Side-chain preferences of a nanobody against a Pseudomonas DUF2513 domain-containing protein

A binder that covers a patch of nonpolar side chains must also accommodate the polar groups around it, which may lose contact with water. The largely helical site considered here, on a DUF2513 domain-containing protein from Pseudomonas, poses this problem: leucines, alanines and a phenylalanine lie alongside asparagine, histidine, lysine and arginine.

Target sequence: MDIEHNAKNLLFLIAQLSADHPKSSAQLHGKPDDVLAGLRQLHLLHLITGTITHGSIKDPLGYQWASAENILLTKRGEAFKPV

Starting nanobody (VHH) sequence: EVQLVESGGGLVKPGGSLRLSCAASGFTSSNPVMAWFRQAPGKEREFVSAIFSTGITLFADSVKGRFTISRDNAKNSLYLQMNSLRAEDTAVYYCAALAVDPSNGAQDYWGQGTLVTVSS

The two are predicted to dock like this:
């Protein structure tokens, strides 16, 4: 995944999330692989919380995500939302 | 102790340019996400731009194409080049460092801000 695509994807996902209405990865718009990769990055940065199910594919950061549930923005994550 | 100090704010006419600087010191872990936020009088603080340790940059839609962000790791400095400034860019601009500590989780650090006024 190139850097420019990844940056646009992160902001796109943040815009769909909130601090008080949990969502699942299946409820988010976007290509499924982009959604899961973006959520994993947001989670590593402590921008979201959630319940993660890992898949079998591994990369240098560990196992890729198969799905996520109960996804919420953290206080840090809320700071990135468009006004 | 982590410290962030902004500078470079001032009065500028619409269409003008300013370059903001943020000097960072006291970090014990490497590679925080560095960011700019702004707060206009009577409004909530809003995201402006961020630069990740990977080199990924993010911009709010309101500033995309007009602002650029960079960091100088040798000087521990973060920069915001603001071009084509508009009245709505008037705000106090804050530098932020968004660190993750393996023991303590998210550790957010904030500067005290620098005022940018865009006026005729």
């Amino acid at each position: 995944m190139d850097i420019e695509h990844n940056a646009k994807n992160l902001l796109f996902l943040i815009a769909q999330l909130s601090a008080d209405h949990p969502k699942s990865s299946a409820q988010l718009h976007g290509k499924p692989d982009d959604v899961l990769a973006g959520l994993r990055q947001l989670h590593l940065l402590h921008l979201i919380t959630g319940t993660i199910t890992h898949g079998s594919i591994k990369d240098p950061l560990g196992y890729q995500w198969a799905s996520a549930e109960n996804i919420l923005l953290t206080k840090r994550g809320e700071a990135f939302k468009p006004v | 102790e982590v410290q962030l100090v902004e500078s470079g704010g001032g009065l500028v006419k619409p269409g003008g340019s300013l370059r903001l600087s943020c000097a960072a010191s006291g970090f014990t872990s490497s590679n925080p996400v560095m960011a700019w936020f702004r707060q206009a009088p009577g409004k909530e603080r809003e995201f402006v731009s961020a630069i990740f340790s990977t080199g990924i940059t993010l911009f709010a839609d309101s500033v995309k194409g007009r602002f650029t962000i960079s960091r100088d790791n040798a000087k521990n400095s973060l920069y915001l080049q603001m071009n084509s400034l508009r009245a709505e860019d008037t705000a106090v601009y804050y530098c932020a460092a968004l660190a993750v500590d393996p023991s303590n989780g998210a550790q957010d650090y904030w500067g005290q801000g620098t005022l940018v006024t865009v006026s005729s």

All structures and changes in binding are computed predictions, not measurements. Residues are numbered sequentially along each chain, not by an antibody scheme, and belong to the nanobody unless marked as the target's.

In the starting complex, framework residues F37, E46 and F47 rest against target A79, V83 and F80, respectively. In CDR2, F52, I56 and L58 together cover target A7, L10, L11, L45 and F80, while CDR3 reaches target L45, H46, R76 and F80. Each design is made from and compared with the template, the best sequence up to that point.

(1) The first design carries P32Y in CDR1 and ranks worse. The proline has no steady contact with the target, and the tyrosine variant cannot be placed reliably, so the contacts do not explain the loss. The starting sequence remains the template.

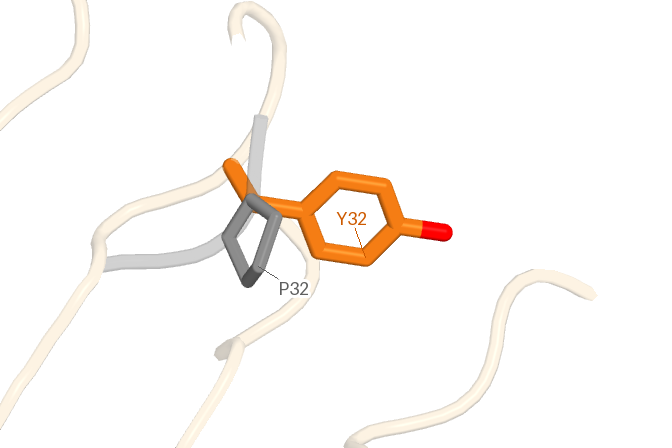
P32Y, with no target residue near enough to draw; close-ups show the old side chain in gray, the new in orange and target residues in blue. Each close-up shows one of several predicted models, with close polar atoms joined by dashes; some don't hold up in repeat predictions, and the text doesn't count them.

(2) With L98T in CDR3, predicted affinity is lower. The leucine lies against target R76 and F80, whereas the variant has no dependable binding geometry. Threonine is shorter and partly polar, and probably covers the aromatic ring and the arginine's aliphatic stem less well. The edit is dropped.

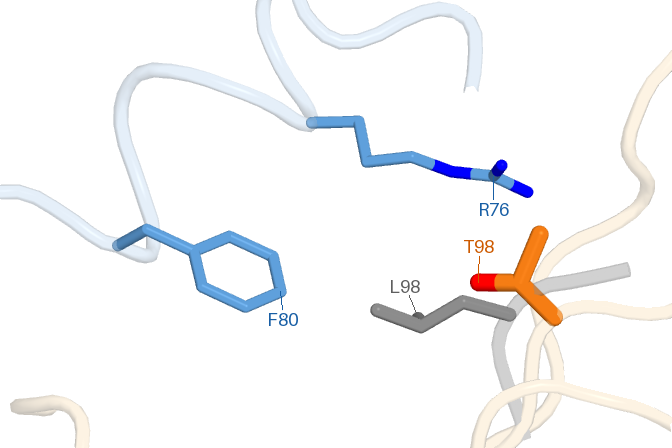
L98T, overlaid on the template's pose beside target R76 and F80.

(3) L98I, at the same position, is expected to reduce affinity. Isoleucine matches leucine in size and hydrophobicity, yet the modelled arrangement becomes uncertain. Its branch lies closer to the backbone, which suggests that shape matters against target R76 and F80. L98 stays.

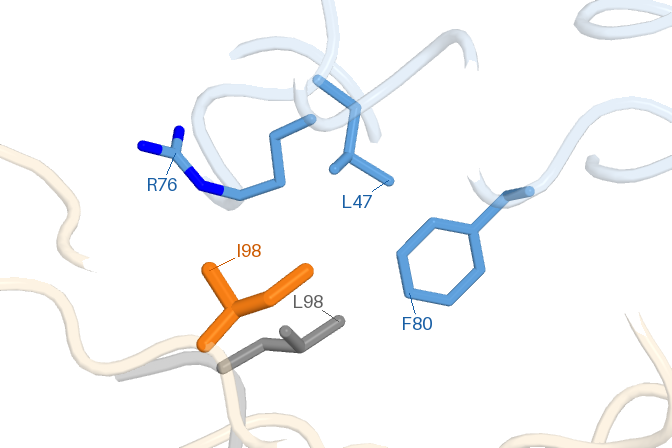
L98I with target L47, R76 and F80.

(4) Combining I56T in CDR2 with G105S in CDR3 improves predicted binding. T56 retains the isoleucine's packing against target A7 and adds a hydrogen bond to target N6, as suits a side chain with both a methyl and a hydroxyl. Position 105 only grazes target H46 before and after, but neighboring N104 gains two hydrogen bonds to that histidine, one through the backbone. Either edit could be responsible, and both enter the template.

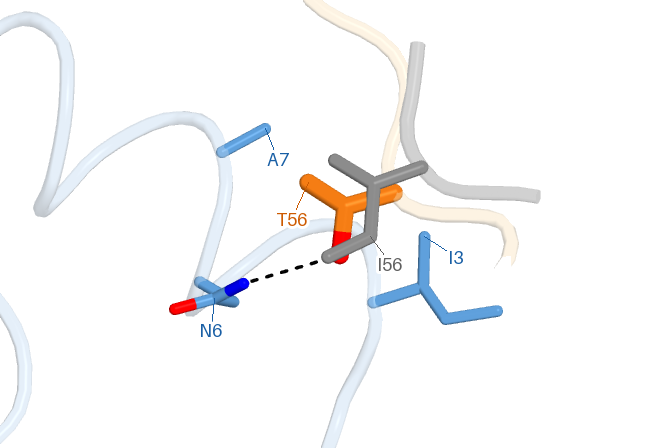
I56T with target I3, N6 and A7.

(5) The design with T56S in CDR2 and D108S in CDR3 ranks far worse. No reliable complex emerges. S56 lacks the methyl that probably meets target A7, and S108 cannot reproduce the aspartate's salt bridge to target R76. The costs cannot be separated, and neither edit is kept.

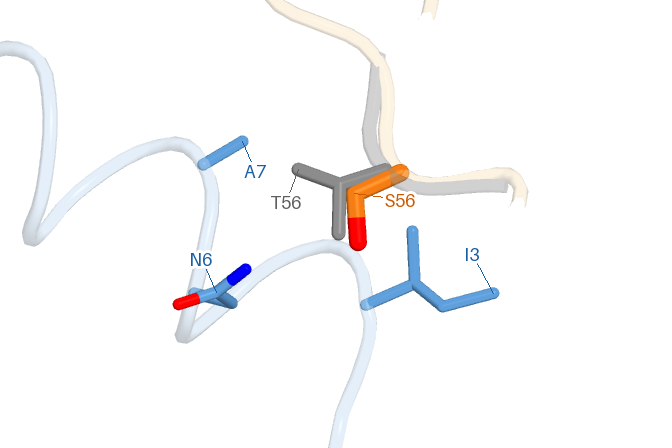
T56S, overlaid on the template's pose near target I3, N6 and A7.

(6) Predicted affinity is much lower with T57L in CDR2 and D108Q in CDR3. T57 only skims target I3 and A7, while D108 pairs with target R76. The variant's placement is uncertain, and it is discarded. Loss of the negative charge, shared with design 5, is a plausible cause, although both designs contain a second edit.

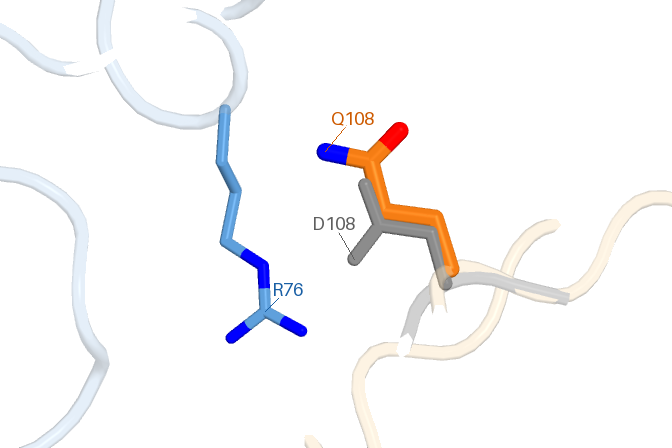
D108Q, overlaid on the template's pose opposite target R76.

(7) L58F in CDR2 together with A99D in CDR3 is expected to reduce affinity greatly. In the template, L58 fits among target A7, L11 and F80, and the A99 backbone hydrogen bonds to target R76. A phenyl ring may crowd the first site, or a carboxylate may be poorly solvated at the second, but no trustworthy structure is available to decide. The template is unchanged.

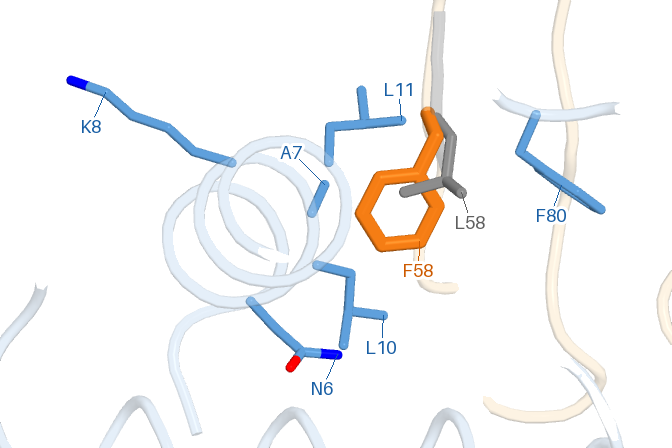
L58F, overlaid on the template's pose among target residues including A7, L11 and F80.

(8) A99L alone, in CDR3, ranks worse. Its backbone hydrogen bond to target R76 persists, and Q107 gains another to the same residue. These contacts do not account for the decline, and the design is set aside.

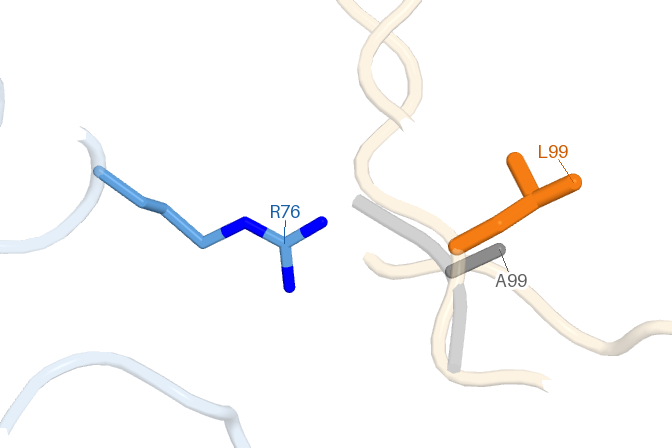
A99L beside target R76.

(9) When F52L in CDR2 accompanies A99L, predicted affinity is higher. F52 meets target L10 and L45, whereas L52 keeps only the latter; position 99 retains its backbone bond to target R76. V100 now packs against target L45 and leaves target H46, V33 loses its packing on target L45, and T56 loses its bond to target N6. Since A99L alone is unfavorable, the gain appears to depend on F52L, perhaps because the smaller side chain lets the loops settle differently. Both edits are carried forward.

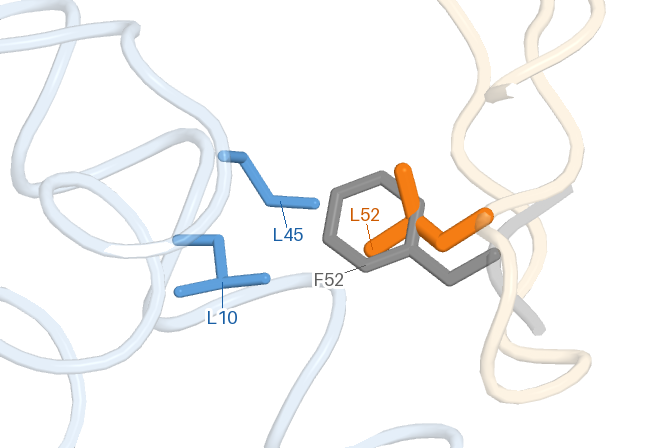
F52L with target L10 and L45.

(10) V100I and D101T, both in CDR3, sharply reduce predicted binding. Position 100 moves from target L45 to target H46, position 101 loses its faint contact with that histidine, and the nanobody shifts on the target. Added bulk or an altered loop conformation could be the cause. Neither edit is retained.

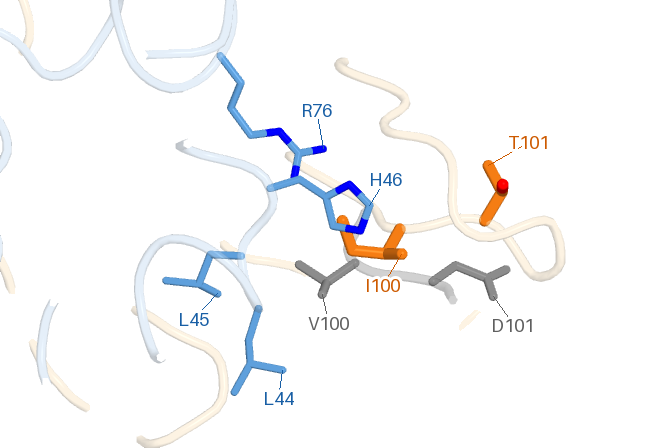
V100I and D101T with target L44, L45, H46 and R76.

(11) A design pairing L58W in CDR2 with S105T in CDR3 ranks far worse. It has no well-defined bound position and is rejected. S105 makes no steady contact in the template, whereas L58 lies against target A7, L11 and F80. As in design 7, an aromatic ring may be too large there, though neither design isolates that edit.

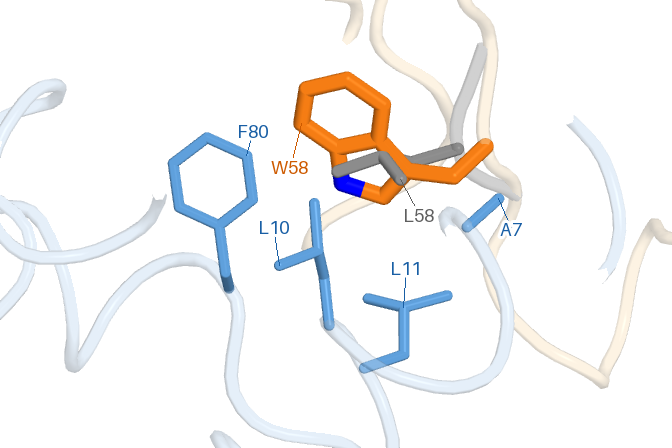
L58W, overlaid on the template's pose with target A7, L10, L11 and F80.

(12) With F59L in CDR2 and L98T in CDR3, predicted affinity is far lower. F59 makes only glancing contact with target L11, while L98 covers target R76 and F80; the variant's own contacts are uncertain. Design 2 suggests that L98T contributes, but F59L may add to the loss. Both are dropped.

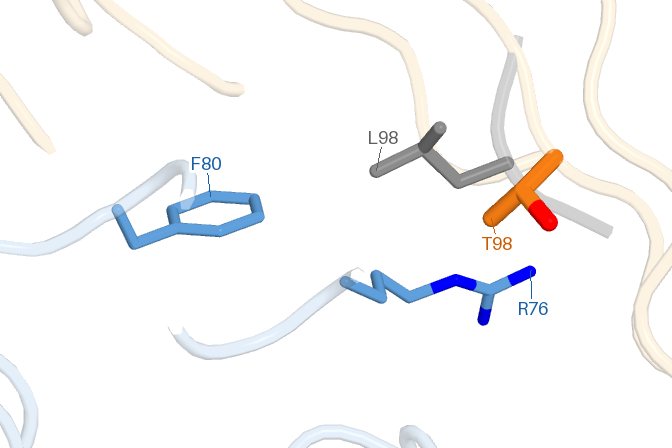
L98T, superimposed on the template's pose at target R76 and F80.

(13) The single CDR3 edit L98D is expected to reduce affinity severely. Although aspartate could in principle pair with target R76, no convincing complex is predicted. It probably removes nonpolar cover from target F80 and places a charge where water has little access. The template keeps its leucine.

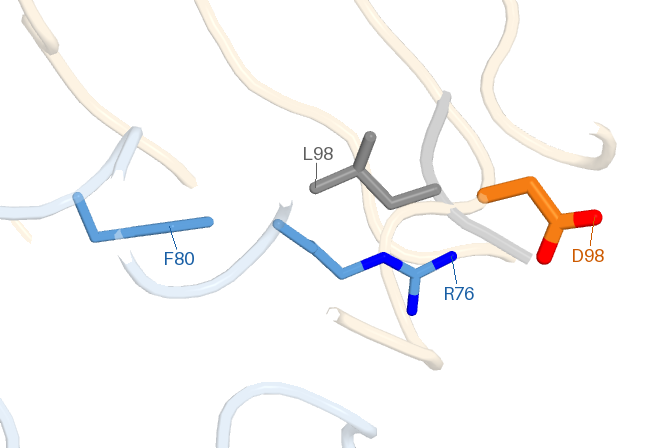
L98D, overlaid on the template's pose beside target R76 and F80.

(14) V33I in CDR1 is expected to enhance affinity. The valine only brushes target L45, whereas isoleucine, one carbon larger, packs against it. The hydrogen bond from T56 to target N6 also returns. The extra reach seems to fill a small nonpolar gap, and this design becomes the template.

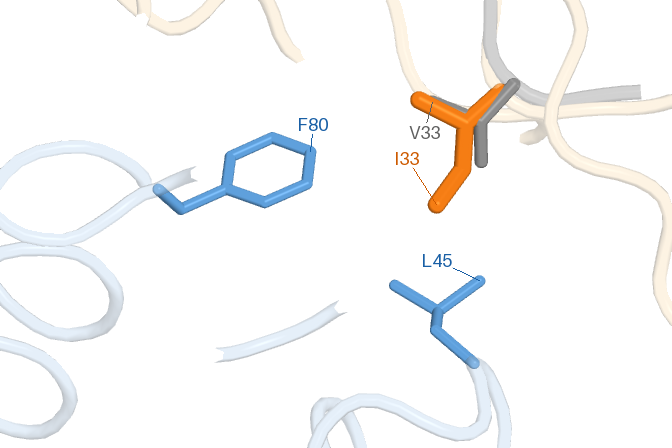
V33I with target L45 and F80.

(15) On this template, P32Y in CDR1 ranks better. Where proline has no steady contact, tyrosine just reaches target L45. Nearby, I33 adds packing against target L47 and F80; N104 regains a backbone hydrogen bond to target H46, while L58 loses contact with target F80. The benefit may therefore come through repositioned neighbors, and the contrast with design 1 shows that it depends on the surrounding sequence. Y32 is adopted.

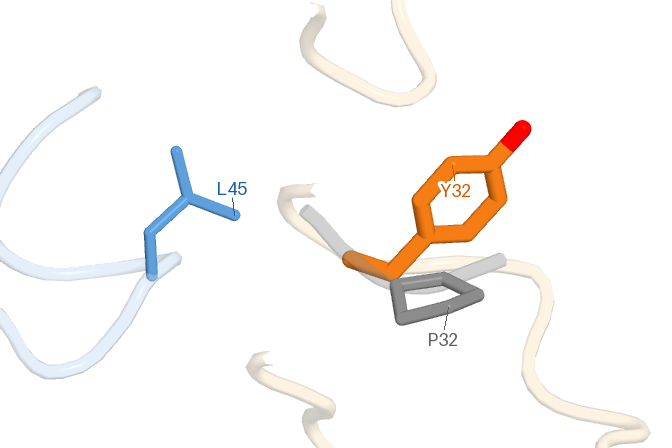
P32Y beside target L45.

(16) Predicted binding is greatly reduced by Y32F in CDR1 with N104A in CDR3. Neither new side chain contacts the target steadily: the light touch on target L45 disappears, as do the hydrogen bonds to target H46. I33 withdraws from target L47 and F80, although L58 returns to the latter. Lost polar bonds and looser CDR1 packing may both contribute, and the template stands.

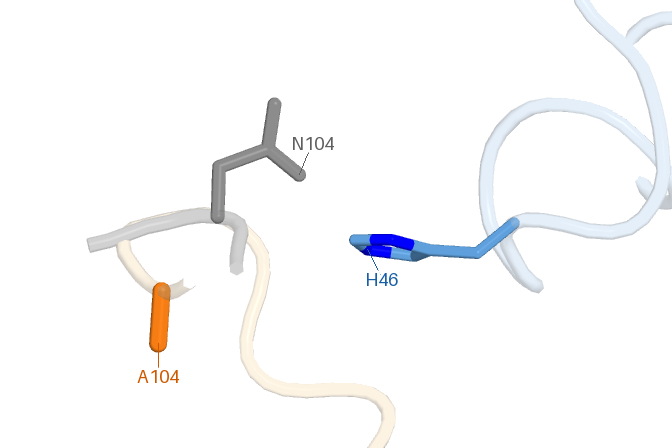
N104A beside target H46.

(17) L98W in CDR3 gives much lower predicted affinity. Tryptophan keeps the leucine's contacts with target R76 and F80 and adds target A79. L58 regains target F80 and Q107 forms a backbone bond to target R76, but framework F37 loses its packing against target F80. The indole may thus disturb a better fit than the one it creates. It is not kept.

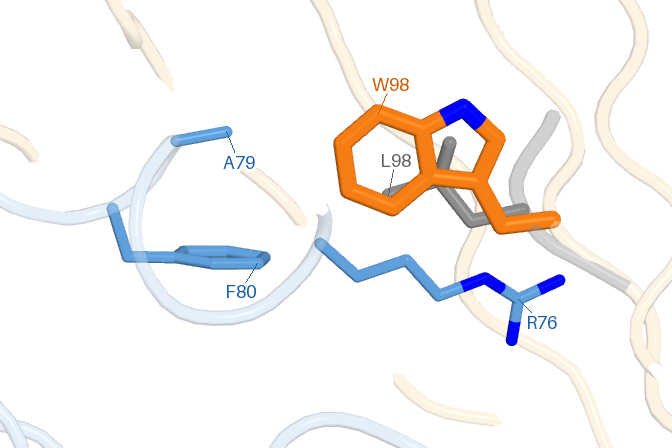
L98W with target R76, A79 and F80.

(18) The design with L52I in CDR2 ranks far worse. Both isomers pack against target L45, so the contacts leave the size of the loss unexplained; branching next to the backbone may strain the loop. L52 is retained.

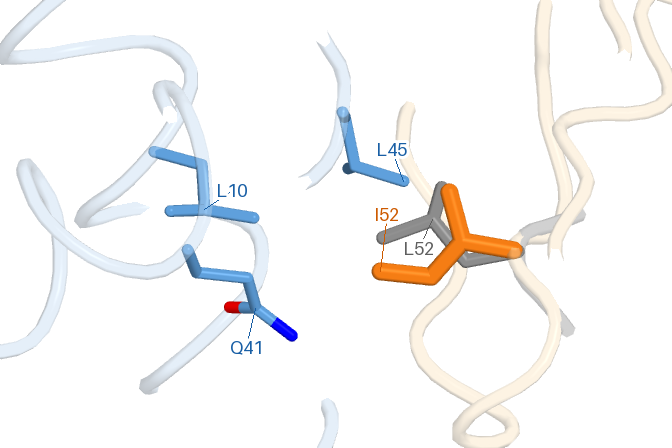
L52I with target L10, Q41 and L45.

Design 15 is the best overall and ranks far better than the start, with a confidently predicted interface. It carries P32Y, V33I, F52L, I56T, A99L and G105S.

Final sequence: EVQLVESGGGLVKPGGSLRLSCAASGFTSSNYIMAWFRQAPGKEREFVSAILSTGTTLFADSVKGRFTISRDNAKNSLYLQMNSLRAEDTAVYYCAALLVDPSNSAQDYWGQGTLVTVSS

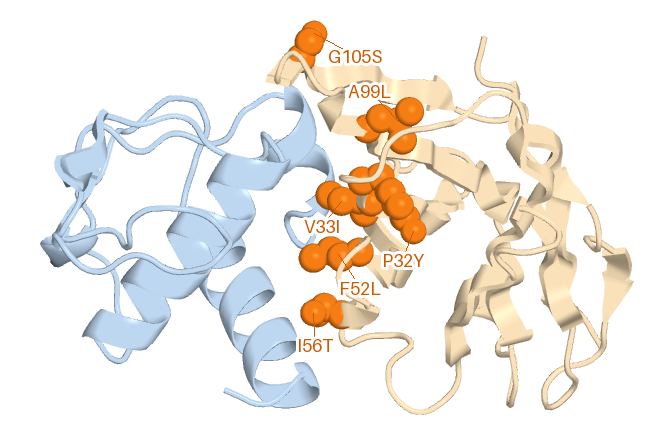
The final complex, with the target in pale blue, the nanobody in pale orange and side chains that differ from the start as orange spheres.

Against this target, the predictions favor a closely fitted nonpolar center. I33 spans target L45, L47 and F80, with L52 and V100 also meeting target L45. F37, F47 and L98 surround target F80, and L58 covers target A7 and L11. Medium-sized aliphatic side chains suit these loop positions, and their shape matters: leucine is preferred to isoleucine at 52 and 98, and isoleucine to valine at 33. Tyrosine at 32 is favored only in the later sequence context.

Around this center, the favored design supplies polar partners: the T56 hydroxyl for target N6, N104 for target H46, N31 for the backbone of target L44, and both the D108 carboxylate and the backbone of position 99 for target R76. The predictions argue against polar, charged or bulky replacements for L98. Less conclusively, since the evidence comes from paired edits, they also discourage aromatic rings at 58, isoleucine at 100, and removal of the amide at 104 or the negative charge at 108.